Substitutions in a nanobody against Dokdonella ribosome-binding factor A

The nanobody covers a patch of beta strands on ribosome-binding factor A from Dokdonella, along with a neighboring helix and loop. The surface mixes aromatic side chains with charges of both signs.

Target sequence: MADFTRSDRVAVQLRKEIAVLVHQAVRDHALPSVSVSDVEVTKDLDVAKVFVTTLLSEQSTVAVKALNEMAFEFRRELSRTLKMRRVPEIRFYYDDSVDRGERIESLLRENPPKDD

Starting nanobody: QVQLVESGGSLVQPGGSLRLSCAASGRTFDIPRAGWFRQAPGKEREFVAAIDMFFSDTNYADSAKGRFTLSRDNTKNTVYLQMNSLKPDDTAVYYCAALTLLVRHMRVEHIDYWGQGTQVTVSS

The two are predicted to dock like this:
Amino acid sequence: MADFTRSDRVAVQLRKEIAVLVHQAVRDHALPSVSVSDVEVTKDLDVAKVFVTTLLSEQSTVAVKALNEMAFEFRRELSRTLKMRRVPEIRFYYDDSVDRGERIESLLRENPPKDD
Amino acid sequence: QVQLVESGGSLVQPGGSLRLSCAASGRTFDIPRAGWFRQAPGKEREFVAAIDMFFSDTNYADSAKGRFTLSRDNTKNTVYLQMNSLKPDDTAVYYCAALTLLVRHMRVEHIDYWGQGTQVTVSS
């Protein structure tokens, strides 16, 4: 589609596969429950940024650190299962968008937006 | 357990350049991301630039893109901000910042460690 870049298409494909691998890693390594909220791939296709959430925000440091320590293994597994010539390097980030949504809602209750 | 010390701030003319340094000491092995924020008098502290210490990725605020370059020296635990084409609007105290968690949007509330700040003044 003309409205999708190649990096966008790679991100969609990787999100599905990475979500499976993350689920397996959480179980296998007794990590906190983690959900993949988004995947972004850089335009040069060198890095896939994987955004994750945890049930409790204080679990995010342990979960993100552990997942990043396994990133090489995730990339190797993706290389075996996907027909991609080069799989991007995998980096895990905490997705603070849930926290920001709660903060924005709190601010809106205190300072309702003006009509326009 | 991590201490950040900035240096390099000074008075420069518009169009000039400065290089800021941030030296880290202490238990730095758990710091995946570091960067720079700045605060002009009467304004909120704002993001300038950040580098992923583990993955060597950089990102910049729109006001810094094309003019500022963030780099690091792994052997000295030091992060540098090269500032070119300086404008009076760049006048601020520049703070080195570090956090222990990679986050999607680097914000003031996520920062675990702050430096003391170094003054940059750009005036004609």

Numbering runs sequentially along each chain, not by an antibody scheme. Nothing here is measured in a lab: the structures and the effect of every change are computed predictions. Each variant is built on the best design so far, the incumbent, and compared with it. All substitutions are in the binder.

The first variant is D30→E + F54→H, in CDR1 and CDR2, where neither original residue keeps contact with the target. Due to this pair, the predicted interaction is reinforced, and the variant becomes the incumbent. E30 stays out of contact, but H54 rests against target R91, and binder D52 gains a salt bridge to that arginine. This points toward H54, though the substitutions are not tested separately.

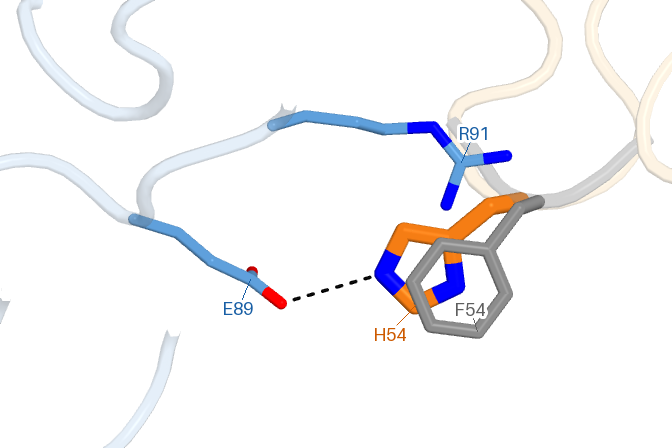
F54→H near target E89 and R91, with the old side chain in gray (overlaid on the new pose), the new one in orange and target residues in blue. Only one of the repeated predictions is pictured each time, with dashes for its possible hydrogen bonds; the text counts only contacts that most of the models share.

L102→Y + H105→R changes CDR3. L102 lies against target R91 and Y93 and pairs its backbone with Y94, while H105 hydrogen bonds to target D96. From what the model says, the combination likely diminishes binding, so it is dropped. Y102 keeps the leucine's contacts, but R105 only grazes D96 and S97, and binder D52 loses its bridge to R91. A positive charge near an aspartate does not guarantee a salt bridge.

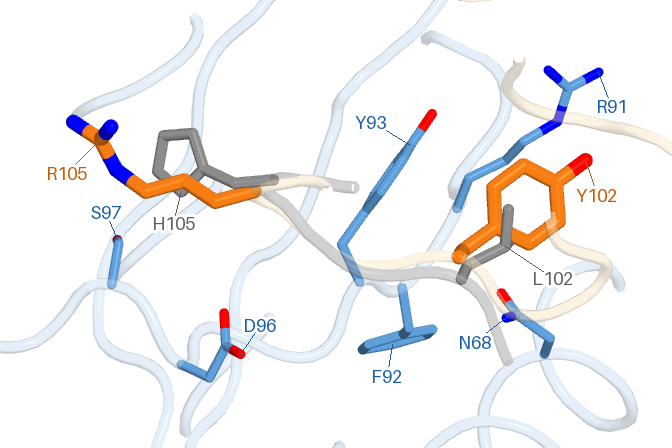
L102→Y + H105→R with target R91, Y93, D96 and S97.

V103→L lengthens a CDR3 side chain that sits against target Y94. The binder with this substitution is expected to bind less avidly than the incumbent, so valine stays. L103 still meets Y94, and binder R104 even adds a backbone hydrogen bond to D96. The contacts do not explain the loss.

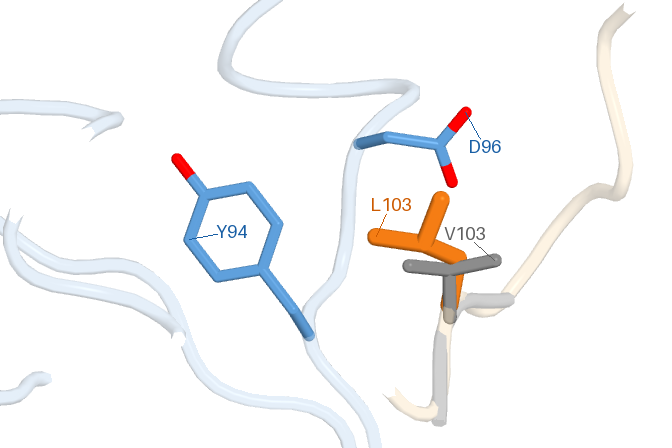
V103→L beside target Y94 and D96.

D52→Q replaces the CDR2 aspartate that bridges to target R91 and hydrogen bonds to Y93. This makes predicted binding much weaker and is discarded. Q52 retains the hydrogen bond, but a neutral amide cannot form the salt bridge, and the binder settles into a different position. The short acid probably helps fix CDR2 on the strands.

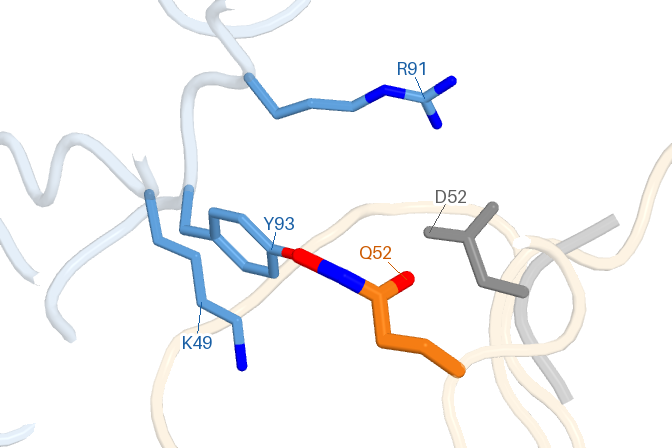
D52→Q among target K49, R91 and Y93.

R33→F puts an aromatic ring in CDR1, where the arginine has no lasting target contact. The R33→F variant is predicted to bind more strongly, and it takes over as incumbent. F33 only brushes target Y93, while binder V103 loosens from Y94 and H105 loses its hydrogen bonds to D96. The contacts hardly account for the gain, though removing a positive charge from this basic neighborhood may help.

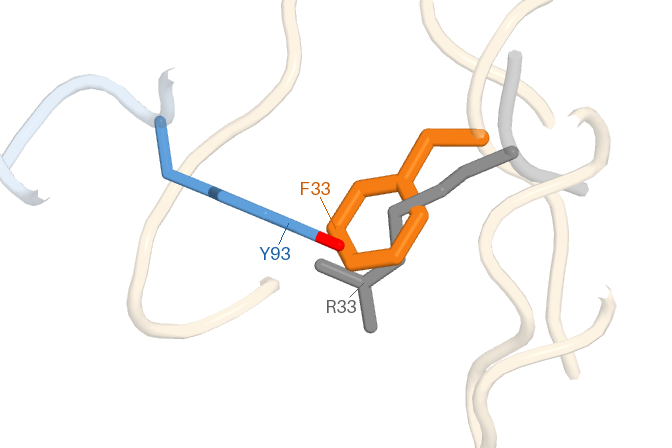
R33→F next to target Y93.

R107→G removes a CDR3 side chain that now forms a salt bridge with target D96 but also lies near the like-charged R100. Due to R107→G, the modelled interaction is undermined, and arginine is retained. G107 makes no lasting contact, although binder H105 picks up hydrogen bonds to D96 and R100. The bridge seems worth more than the repulsion costs, or glycine may leave the loop too flexible.

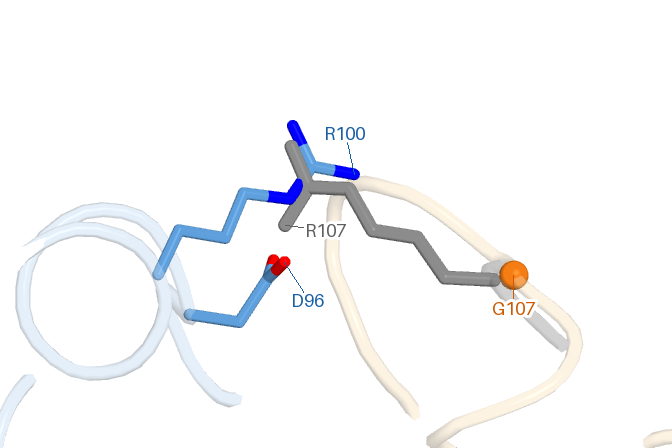
R107→G near target D96 and R100.

D57→Y + R107→G combines that glycine with a change to the CDR2 aspartate that pairs with target K49. The model says this likely diminishes binding a great deal, and it is not kept. Y57 leans on target V47 instead, and both positions lose their salt bridges. Since R107→G alone costs less, the additional damage probably comes from trading the K49 charge pair for a nonpolar contact.

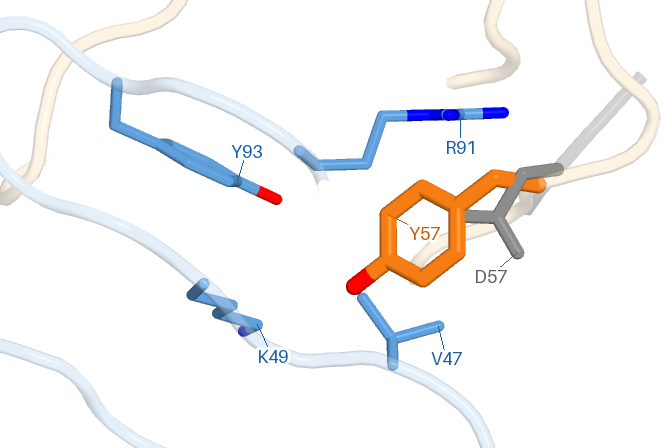
D57→Y with target V47, K49, R91 and Y93, the old binder overlaid on the new pose.

H54→I returns to the CDR2 histidine, which in this incumbent lightly touches target R91. The binder with isoleucine is expected to bind far less avidly, so histidine stays. I54 keeps no target contact, binder D52 loses its bridge to R91, and F55 loses contact with E89. Neither phenylalanine nor isoleucine engages the target from here, suggesting that a polar ring better suits this charged spot and supports its neighbors.

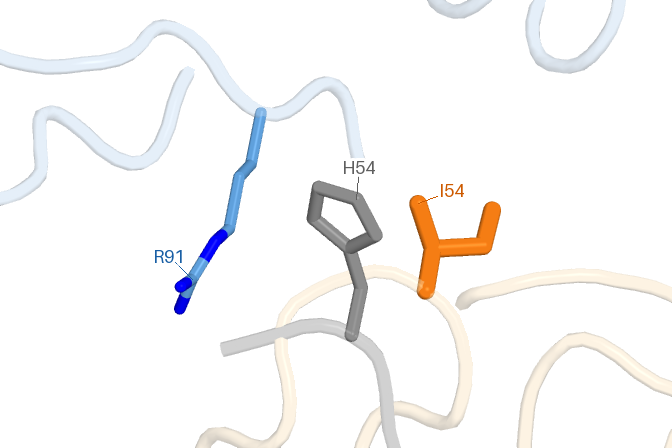
H54→I beside target R91.

D52→T + F55→S alters both the aspartate that holds target R91 and Y93 and the CDR2 ring that covers V47, E89 and R91. Together they make computed binding much weaker and are discarded. T52 only skims its former partners, and S55 is out of contact. A charge pair and a broad packing surface vanish at once, so the loss cannot be divided between them.

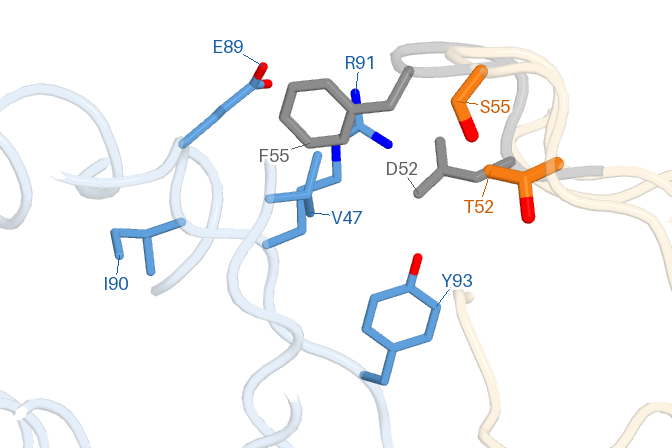
D52→T + F55→S facing target V47, E89, R91 and Y93.

R107→D reverses the charge that pairs with target D96 and sits close to R100. This variant is predicted to bind less strongly, leaving the incumbent in place. D107 does form a salt bridge with R100, and binder H105 regains hydrogen bonds to D96. As with glycine, those gains fall short, which suggests that the arginine's pairing with D96 is the more useful arrangement.

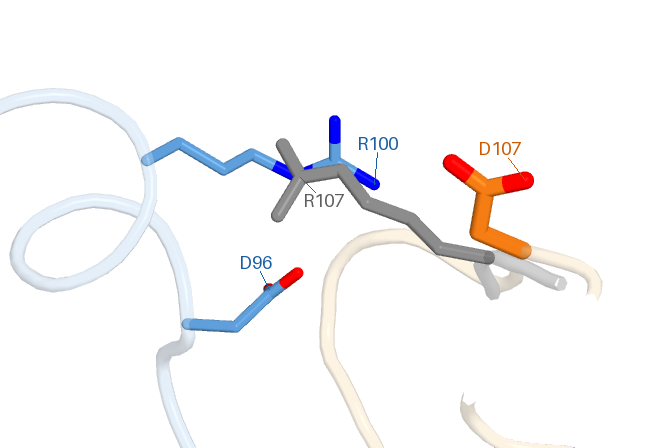
R107→D near target D96 and R100.

F55→Y + L102→Y adds a hydroxyl to the ring over target V47, E89 and R91, and enlarges the leucine against R91 and Y93. Due to the two tyrosines, the predicted interaction is undermined, and neither is kept. Y55 hydrogen bonds to E89 and R91, and Y102 preserves the leucine's contacts, so the contacts offer no clear cause. Both variants containing Y102 fare worse, but it never appears alone.

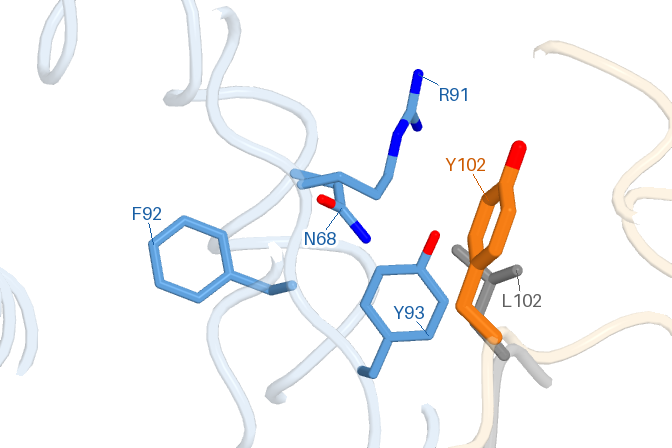
L102→Y with target N68, R91, F92 and Y93.

L101→G + H105→G strips two CDR3 side chains. L101 nestles among target S60, T61, V64 and Y94, while H105 just reaches D96 and S97. According to the model, this likely diminishes binding severely, and the incumbent stands. The variant cannot be placed reliably on the target, so there are no new contacts to read. Lost leucine packing and a floppier loop are both plausible causes.

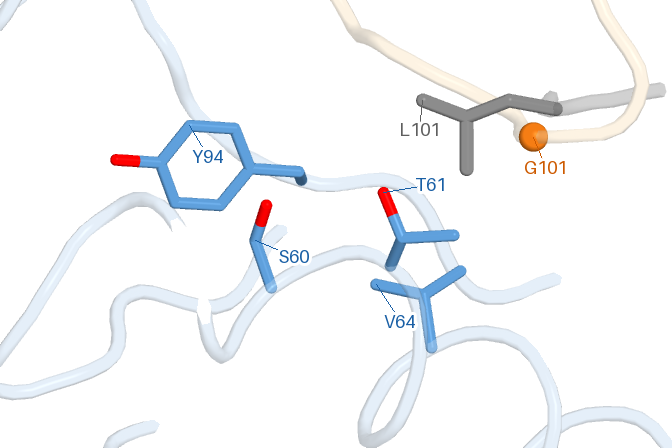
L101→G with target S60, T61, V64 and Y94.

D52→Y + V103→W puts large aromatics in place of the aspartate bonded to target R91 and Y93 and the valine lightly touching Y93 and Y94. This binder is expected to bind far less avidly than the incumbent and is set aside. Again no dependable binding arrangement emerges. Earlier substitutions at each position also fare worse, so the missing charge and the added bulk may both contribute.

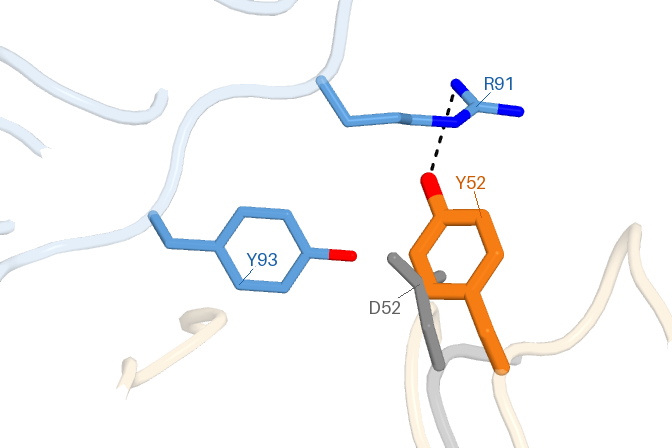
D52→Y beside target R91 and Y93.

P32→A + L102→E changes a CDR1 proline that grazes target R91 and the CDR3 leucine lying against R91 and Y93. The pair makes predicted binding much stronger, giving a new incumbent. A32 has no lasting contact, but E102 bridges to target K65 and R91 while keeping the Y93 contact and the backbone bond to Y94. Binder D52 switches its salt bridge from R91 to K49, H54 hydrogen bonds to E89, and F33 settles against Y93. An acid between two basic residues is an attractive explanation, although replacing proline may also help the loops adjust.

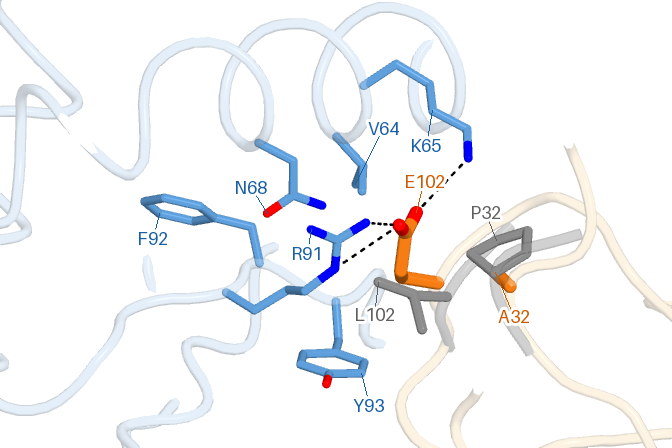
P32→A + L102→E with target K65, R91, F92 and Y93.

R104→I replaces the CDR3 arginine that forms salt bridges with target D38, E40 and D95, lies against F51 and pairs its backbone with Y94. The R104→I variant is predicted to bind much less strongly and is dropped. I104 keeps the backbone bond and touches F51 and D95, but the bridges disappear and the binder moves. Nonpolar packing apparently cannot replace a positive charge in this acidic cluster.

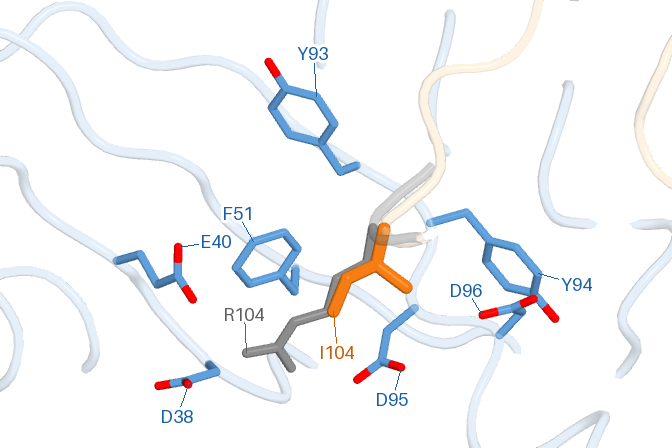
R104→I among target D38, E40, F51, Y94 and D95.

F55→D swaps an acid for the ring that now spans target V47, K49, E89 and R91. Due to this substitution, the computed interaction is undermined, so phenylalanine stays. D55 forms a salt bridge with K49, but binder D52 loses its own bridge to that lysine. The variant seems to give up broad packing merely to exchange one charge pair for another.

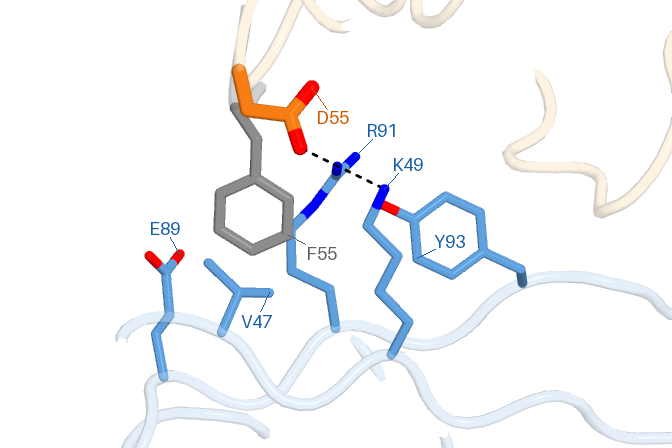
F55→D with target V47, K49, E89 and R91.

L101→M + E109→I changes the leucine tucked against target S60, T61, V64 and Y94, plus a CDR3 glutamate near the like-charged D96. From what the model says, the pair likely diminishes binding sharply, and it is not adopted. The binder repositions, neither new residue holds a contact, and binder T100 and E102 both lose their bonds to target K65. Flexible methionine may fit the helix less well than branched leucine, but E109→I could also be responsible.

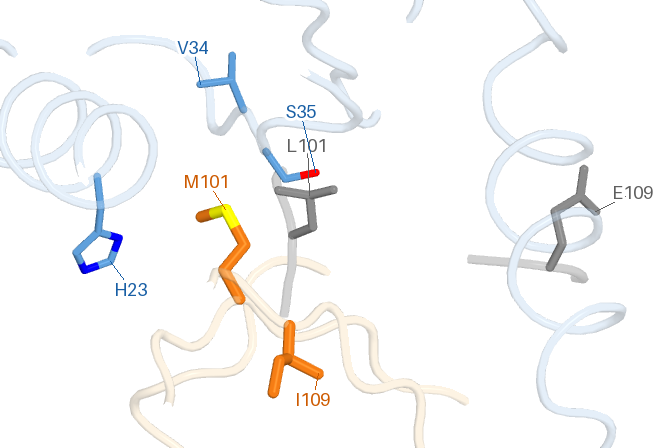
L101→M + E109→I with target H23, V34 and S35, the old binder overlaid on the new pose.

F55→L + R104→D shrinks the ring over target V47, K49, E89 and R91 and reverses the charge facing D38, E40 and D95. The binder with both is expected to bind far less avidly, so the incumbent remains. The model finds no trustworthy placement for it. An aspartate among those acids would be expected to repel, consistent with the R104→I result, though the part played by L55 is unknown.

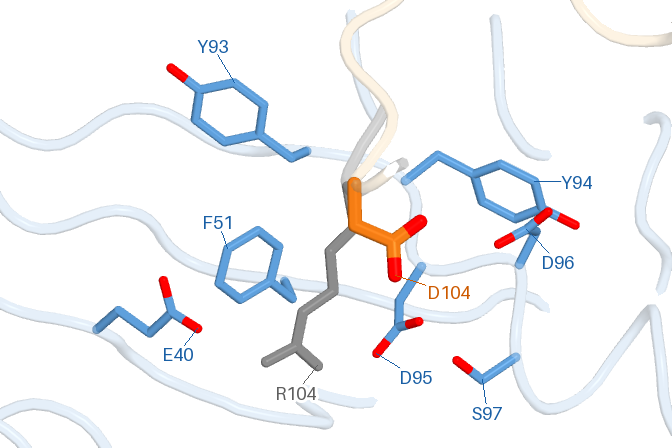
R104→D near target E40, F51 and D95, the variant overlaid on the earlier design's pose.

The best design overall carries D30→E + P32→A + R33→F + F54→H + L102→E. It is predicted to bind much more strongly than the starting nanobody, with a confidently modelled interface.

Final nanobody: QVQLVESGGSLVQPGGSLRLSCAASGRTFEIAFAGWFRQAPGKEREFVAAIDMHFSDTNYADSAKGRFTLSRDNTKNTVYLQMNSLKPDDTAVYYCAALTLEVRHMRVEHIDYWGQGTQVTVSS

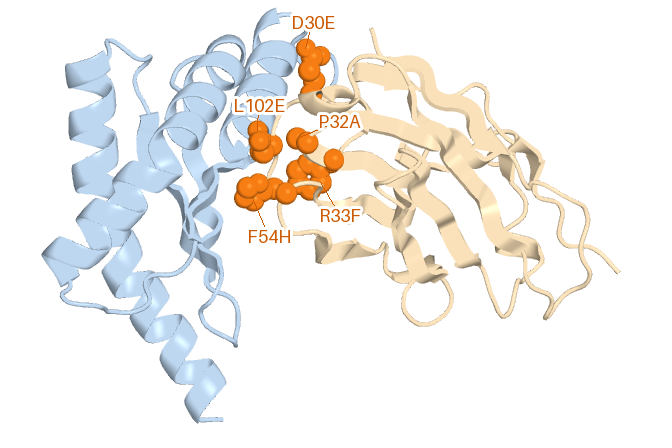
The whole final complex, with the target pale blue, the binder pale orange and side chains that differ from the start as orange spheres.

For this target, the predictions favor a CDR3 that pairs its backbone with target Y94 through binder positions 102 and 104 and matches the charges on either side. That means arginine at 104 for target D38, E40 and D95, and glutamate at 102 for K65 and R91, although the glutamate's benefit is seen only alongside A32. Leucine at 101 fits against the helix, compact valine suits 103, and arginine at 107 pairs with target D96.

In CDR2, they favor aspartates at 52 and 57 near target K49, histidine at 54 beside E89 and R91, and phenylalanine at 55 across the strands. In CDR1, phenylalanine at 33 lies against target Y93.

The predictions argue against removing the charge at 52, 57 or 104, putting a nonpolar residue at 54, enlarging 103, and stripping CDR3 side chains to glycine. A new salt bridge is not enough in itself: at 55 and 107, it displaces existing contacts and predicted binding falls.